Researcher: The target is PTS sugar transporter subunit IIA from Vibrio: MKLVDLIYKDAISIGGSFGASTEAIEALTDKLCLLGKIEHRGQFVAAVIEREEQGPTALGEGLAVPHGKSDSVIEPCVAIAILDSPVKWVGIDEDEEDVDIIVLLGIPLAHQGDTHIALLSELTCLLIDDEFRDSIKRVNSAEALIELIRTASE

The starting minibinder is: QSLFEVVYNLFQLSIDKLKKRFKGSPIEDLINELEDLLKEGRKKYGNSIYKFIDFMYEKALEILKKVREATKNDPESYNKFKIQLKPFILLH

Predicted starting complex, target first:
Amino acid sequence: MKLVDLIYKDAISIGGSFGASTEAIEALTDKLCLLGKIEHRGQFVAAVIEREEQGPTALGEGLAVPHGKSDSVIEPCVAIAILDSPVKWVGIDEDEEDVDIIVLLGIPLAHQGDTHIALLSELTCLLIDDEFRDSIKRVNSAEALIELIRTASE
Amino acid sequence: QSLFEVVYNLFQLSIDKLKKRFKGSPIEDLINELEDLLKEGRKKYGNSIYKFIDFMYEKALEILKKVREATKNDPESYNKFKIQLKPFILLH
Repeated sequence: MKLVDLIYKDAISIGGSFGASTEAIEALTDKLCLLGKIEHRGQFVAAVIEREEQGPTALGEGLAVPHGKSDSVIEPCVAIAILDSPVKWVGIDEDEEDVDIIVLLGIPLAHQGDTHIALLSELTCLLIDDEFRDSIKRVNSAEALIELIRTASE
Repeated sequence: QSLFEVVYNLFQLSIDKLKKRFKGSPIEDLINELEDLLKEGRKKYGNSIYKFIDFMYEKALEILKKVREATKNDPESYNKFKIQLKPFILLH
């Protein structure tokens, strides 16, 4: 299963802003609900917030990877937002960070046990590459973003 | 290549990037400590990827605290270190 195969044009948002990180998580969750990937909005949002409280997913350079493992997730799914204006996100050691690229990942709870690790490993491998991070900040369309990820994943 | 090996190599890749960036710096010994902990984690938890990931998450956060103190007057170095901990944080 490749990360790029889980990314749909209709789950990508280019532009806009949010007043809070929870608002961003909710908006991206709504996109996944409309695509039929998430069954119970509130349950999934709660799972993502619970995971965020265990260890913040904003680690600098404007990027956050909120994610949740939940029975509300029908199949593995990804939603992405690239913002016009950053949203504040709680970082490690309670620092606040400005985040303008958000990758939300949903994982079914009843999966085979290794999907969570495989998808996050693939995503993380892309994100530790300086050139990929620079490139993702410059995309201006959903199609360009999908192609960037496909090319970087080979 | 097993999923354990994928995760181990990802963690090692992140450490390799840190070693190149911070060679000769005040935090070099802390990066070497993280690498030693990676090898220790493999020895202790090589048969349980979830226990291995949990171990490395805890150890990465312990190292991050020490790095933050060592770089308190150099926020750029702290931020560059922090981004390379993404595998350890996100996989948890």

Modeller: All structures and effects on binding described here come from computational prediction rather than laboratory measurement.

Researcher: How would you describe the impact of the binder substitutions I53L/Y57N/L85Y?

Modeller: Negative, by prediction. Leucine 53 still rests against target I117, but the shorter asparagine loses Y57's hydrogen bond to the target's Q54 backbone, and Y85 finds no lasting partner. The binder's backbone bonds to target R51 also disappear. These lost bonds may explain the decline, though no substitution can be singled out.

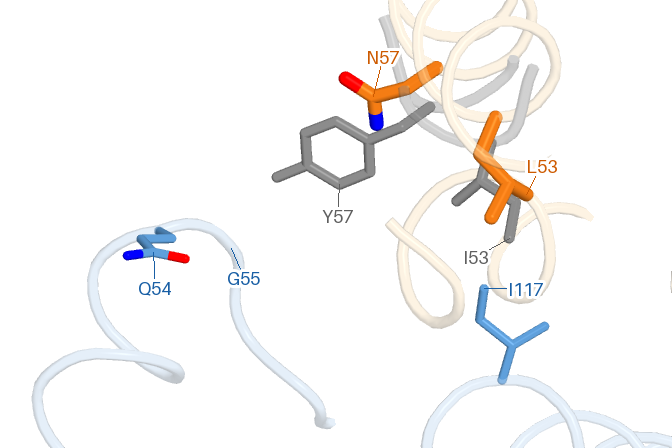
I53L and Y57N are shown near target Q54, G55 and I117, with old side chains gray, new ones orange and target residues blue. Throughout, dashed lines are the polar contacts of just the one model drawn; only those that persist from model to model count as bonds in the text.

Researcher: Relative to the parent sequence, is the L3W/L64F/L85M mutant a tighter or a looser binder?

Modeller: Neither; predicted affinity is similar, so the parent sequence stays. W3 covers the same target patch as leucine, D114, I117 and A118. F64 reaches target I92, while M85 makes no stable contact. Elsewhere, new hydrogen bonds may offset lost links to target D93 and E61.

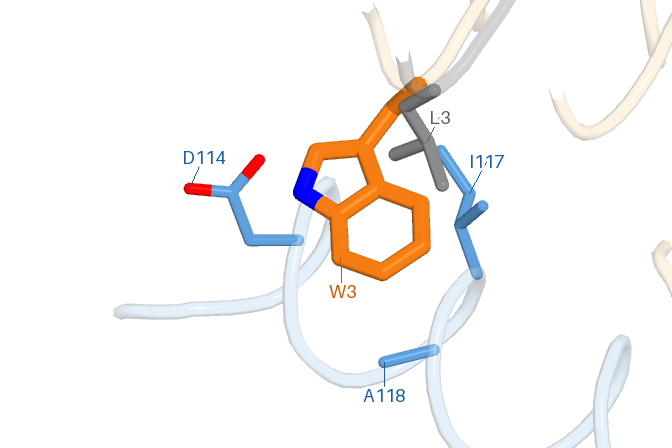
L3W is shown beside target D114, I117 and A118.

Researcher: Is complex formation favoured or disfavoured by V6T?

Modeller: Neither, in the model, and it is not kept. Valine in helix 1 only grazes target S121, and the similarly sized threonine has no persistent contact.

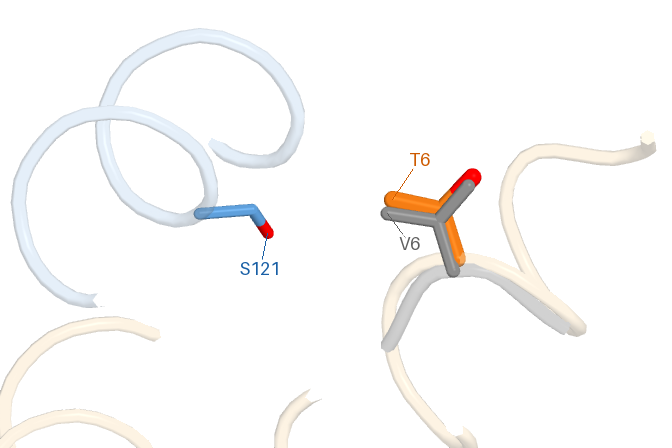
V6T is shown near target S121.

Researcher: True or false: I49L/L64A/L91P binds less tightly than the parent sequence.

Modeller: True; predicted binding is far weaker. Position 49 still meets target I117, and A64 gives up only a marginal contact. P91 gains a backbone bond to target H116 but loses leucine's packing against I117, L120 and S121. Proline can also distort a helix, making it the likeliest culprit.

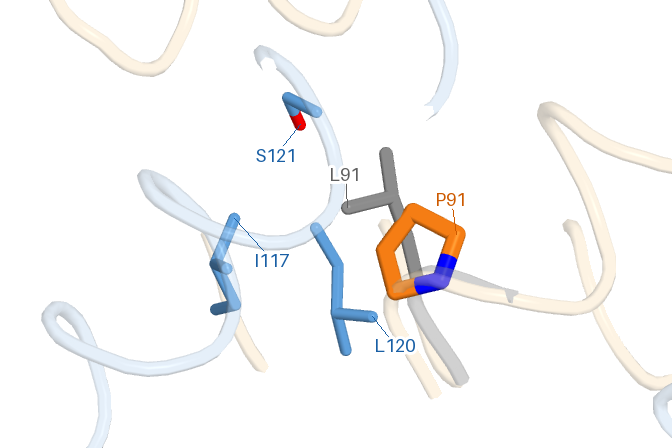
L91P is shown with target I117, L120 and S121.

Researcher: What happens to binding if we go with L85E?

Modeller: It is predicted to weaken. Leucine only brushes target L59 and glutamate holds no contact, so the contacts explain little. Possibly a negative charge is unwelcome near this acidic target surface.

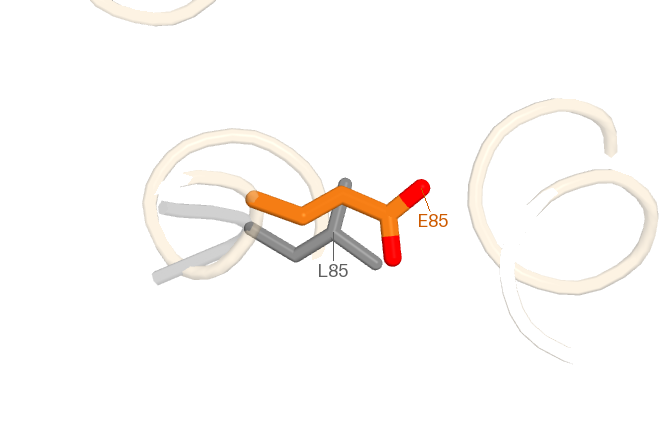
L85E is shown with no target residue close enough to draw.

Researcher: What does L3G/L10F/L64Q do to the strength of the complex?

Modeller: It greatly weakens the modelled complex. Glycine strips away most of position 3's packing against the target helix. F10 retains target S121, T124 and C125, but binder L13 leaves target I128. Q64 adds contact with target I92 and a hydrogen bond to D93, apparently too little to compensate for a less well seated helix 1.

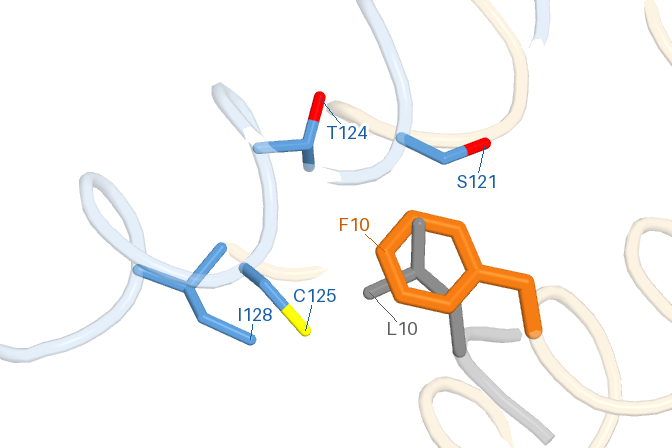
L10F is shown with target S121, T124, C125 and I128.

Researcher: How would you describe the impact of V7A/L10A/K82E?

Modeller: Strongly negative, the model predicts. Position 7 is peripheral, but A10 is too short to fill leucine's place against target S121, T124 and C125. K82 lies against target L59 and I92 and forms a salt bridge with E97, whereas glutamate confronts E97 with a like charge. Both lost packing and repulsion probably contribute.

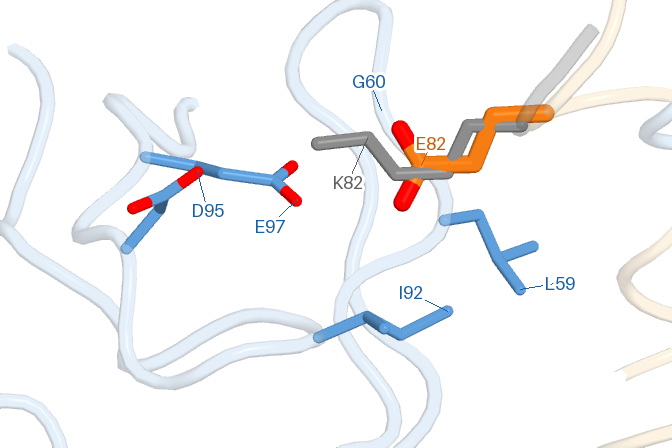
K82E is shown among target L59, I92, D95 and E97.

Researcher: Is the I83A mutant a tighter or a looser binder?

Modeller: Tighter, by prediction, and it becomes the parent sequence. Isoleucine in helix 4 presses against target G60 and R133. Alanine instead meets target E61 and forms a backbone-to-backbone hydrogen bond with L59, while binder K86 gains a salt bridge to E61. The smaller side chain seems to let the helix settle against this target loop.

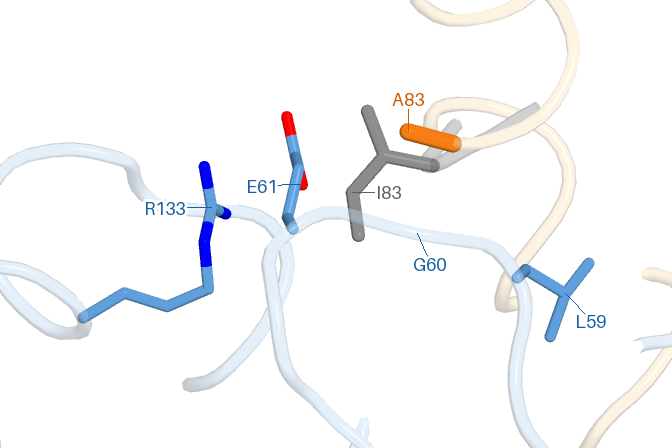
I83A is shown with target L59, G60, E61 and R133.

Researcher: Does R68K favour or disfavour complex formation?

Modeller: Neither, as computed, so arginine stays. Lysine in helix 3 loses the salt bridge to target D95 and only skims D93 and D95, suggesting that this bridge contributes little.

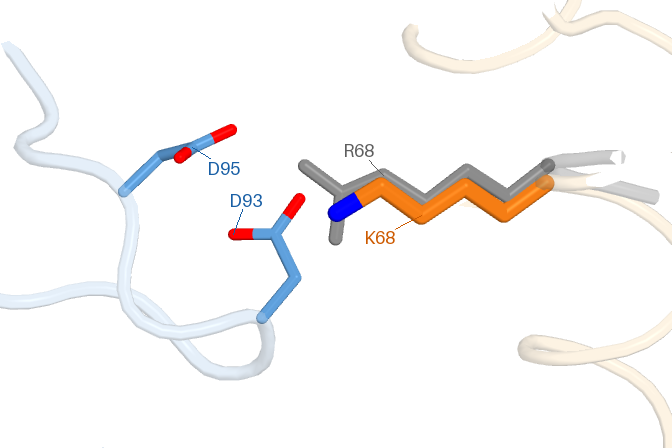
R68K is shown near target D93 and D95.

Researcher: True or false: Y50K/I53W/K82W binds less tightly than the parent sequence.

Modeller: True, by a large predicted margin. In the parent sequence, Y50 and I53 cover target I117, Y50 bonds to the target backbone, and K82 pairs with target D93 and E97. The mutant cannot be placed reliably, so its contacts are unknown. Crowding by the tryptophans and lost charge pairing are plausible causes.

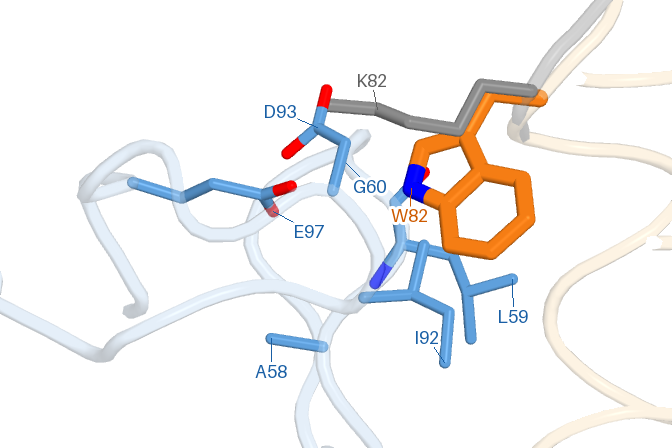
K82W, with the mutant laid onto the parent sequence's pose, is shown near target L59, I92, D93 and E97.

Researcher: What happens if we go with L13I/I49M/Q84D?

Modeller: Predicted binding is roughly unchanged, and the parent sequence stays. I13 and D84 draw away from target I128, while M49 keeps target I117 and adds D114. Small gains and losses may cancel.

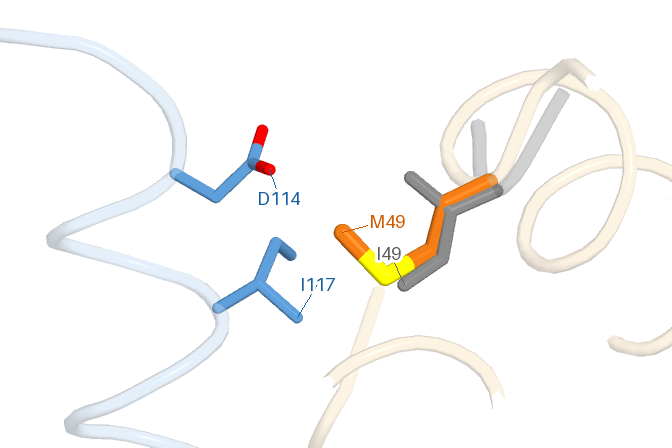
I49M is shown beside target D114 and I117.

Researcher: What does L13K/K43E/N79R do to the strength of the complex?

Modeller: It strengthens the modelled complex, and all three substitutions carry forward. The contacts do not readily explain why: K13 loses leucine's packing against target I128, and none of the new residues engages the target steadily. The effect may be indirect, since binder Y50, Y57 and L64 gain contacts with target H116, G55 and I92 respectively, although others are lost.

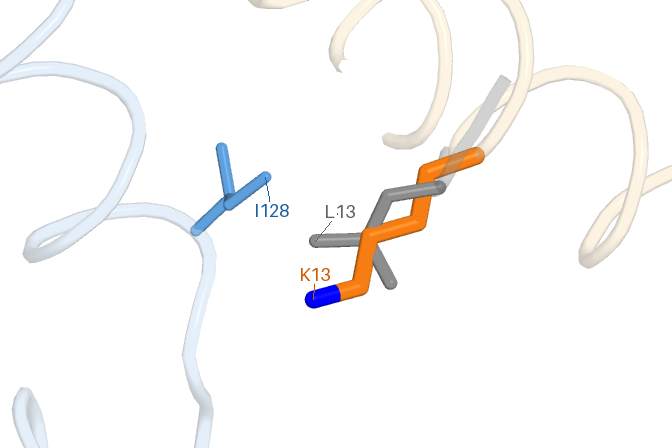
L13K is shown near target I128.

Researcher: How would you describe the impact of R21K/K86F/H92Q?

Modeller: Positive, by prediction, making this the parent sequence. K21 gains a salt bridge to target D130, despite nearby R133. F86 gives up lysine's polar links to target G60 and E61, keeps L59 and L63, and reaches T124 and L127, a largely hydrophobic patch that should suit an aromatic ring. Q92 keeps the backbone bond to target R51 but loses that to H67. The credit cannot be assigned to one substitution.

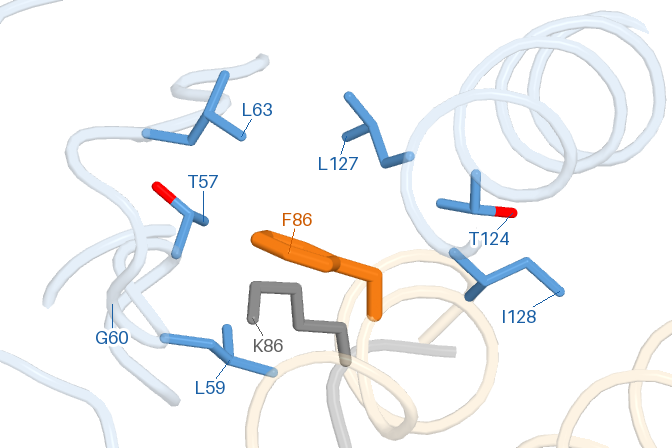
K86F is shown among target L59, L63, T124 and L127.

Researcher: Is V7L/Y78N/L85F tighter or looser than that parent sequence?

Modeller: Much looser, the model predicts. L7 remains marginal and F85 has no stable target partner. N78 loses tyrosine's hydrogen bond and packing with target D93. That bond also vanishes in earlier mutants without a net penalty, so the missing ring or added bulk at 7 and 85 may matter more.

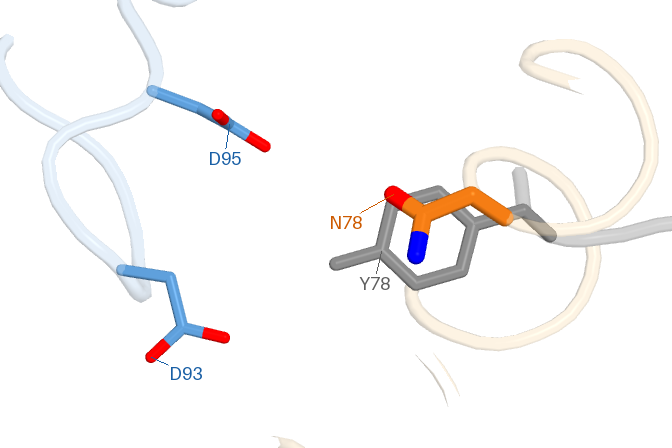
Y78N is shown near target D93 and D95.

Researcher: Is complex formation favoured or disfavoured by L61Q?

Modeller: Disfavoured, as modelled. Leucine in helix 3 lies against target I92, and polar glutamine lets go of it. Binder L64 picks up I92, but apparently does not replace that hydrophobic support.

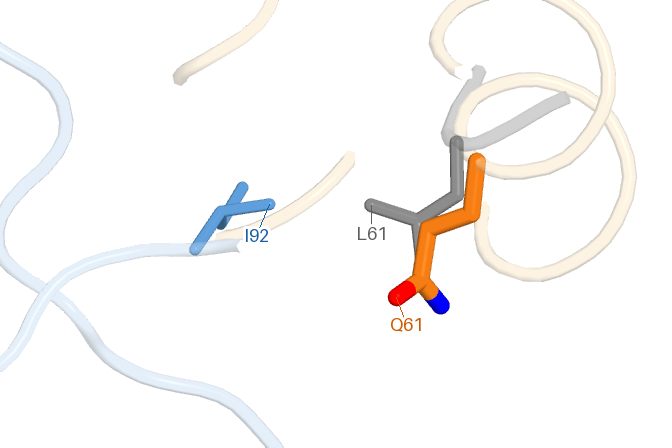
L61Q is shown beside target I92.

Researcher: True or false: A83F binds less tightly than the parent sequence.

Modeller: True; expected binding is far weaker. Where alanine meets only target E61, phenylalanine also touches L59, G60, L63, I128 and R133. Yet binder K13 and K17 lose target I128, and L10 shifts from target C125 to T124. The ring probably acts as a wedge, consistent with alanine also outperforming isoleucine here.

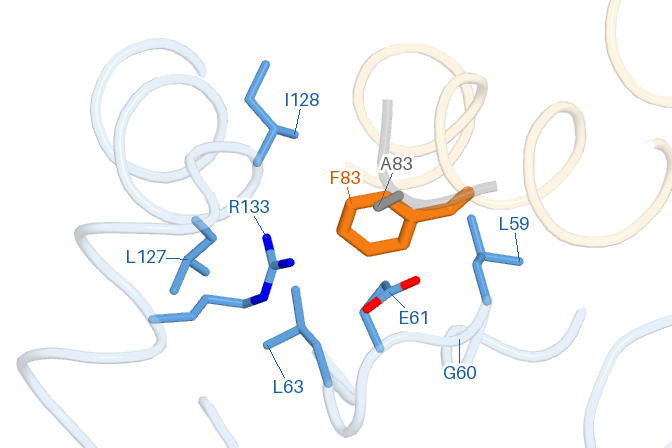
A83F is shown among target L59, E61, L63, I128 and R133.

Researcher: Which design is best overall?

Modeller: The one carrying L13K/R21K/K43E/N79R/I83A/K86F/H92Q, predicted to bind far better than the start, with a confidently modelled interface: QSLFEVVYNLFQKSIDKLKKKFKGSPIEDLINELEDLLKEGREKYGNSIYKFIDFMYEKALEILKKVREATKNDPESYRKFKAQLFPFILLQ

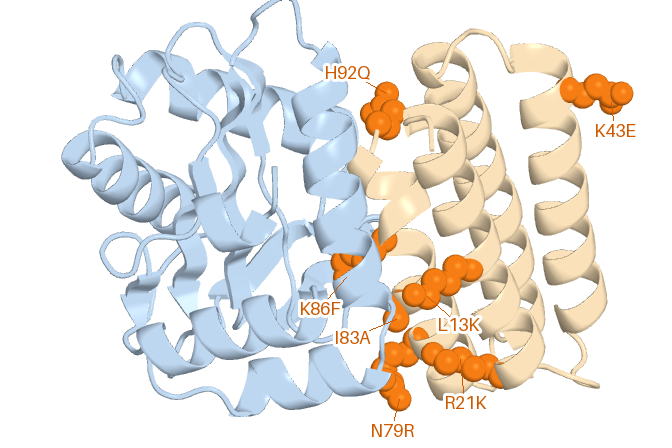
The final complex is shown with the target pale blue, the binder pale orange and side chains that differ from the start as orange spheres.

Researcher: What does this target want from a binder?

Modeller: The predictions favour hydrophobic cover along the target helix from I117 to I128, supplied by binder L3, L10, I49, Y50, I53, P87 and L91, with F86 reaching across to target L59 and L63. They also favour positive side chains facing target acids: K82 at D93 and E97 and, in the final complex, K21 at D130 and R79 at E61. Binder Y78 meets target D93, and the backbone at 89 and 92 holds target R51. These preferences rest on contacts and combined substitutions.

Single substitutions give firmer support for a small residue at binder position 83 and for leucine over glutamine at 61 and over glutamate at 85, while 6 and 68 tolerate conservative changes. The predictions argue against bulk at 83 and, less certainly, against an acid at 82, proline at 91, or shrinking 3, 10 and 78.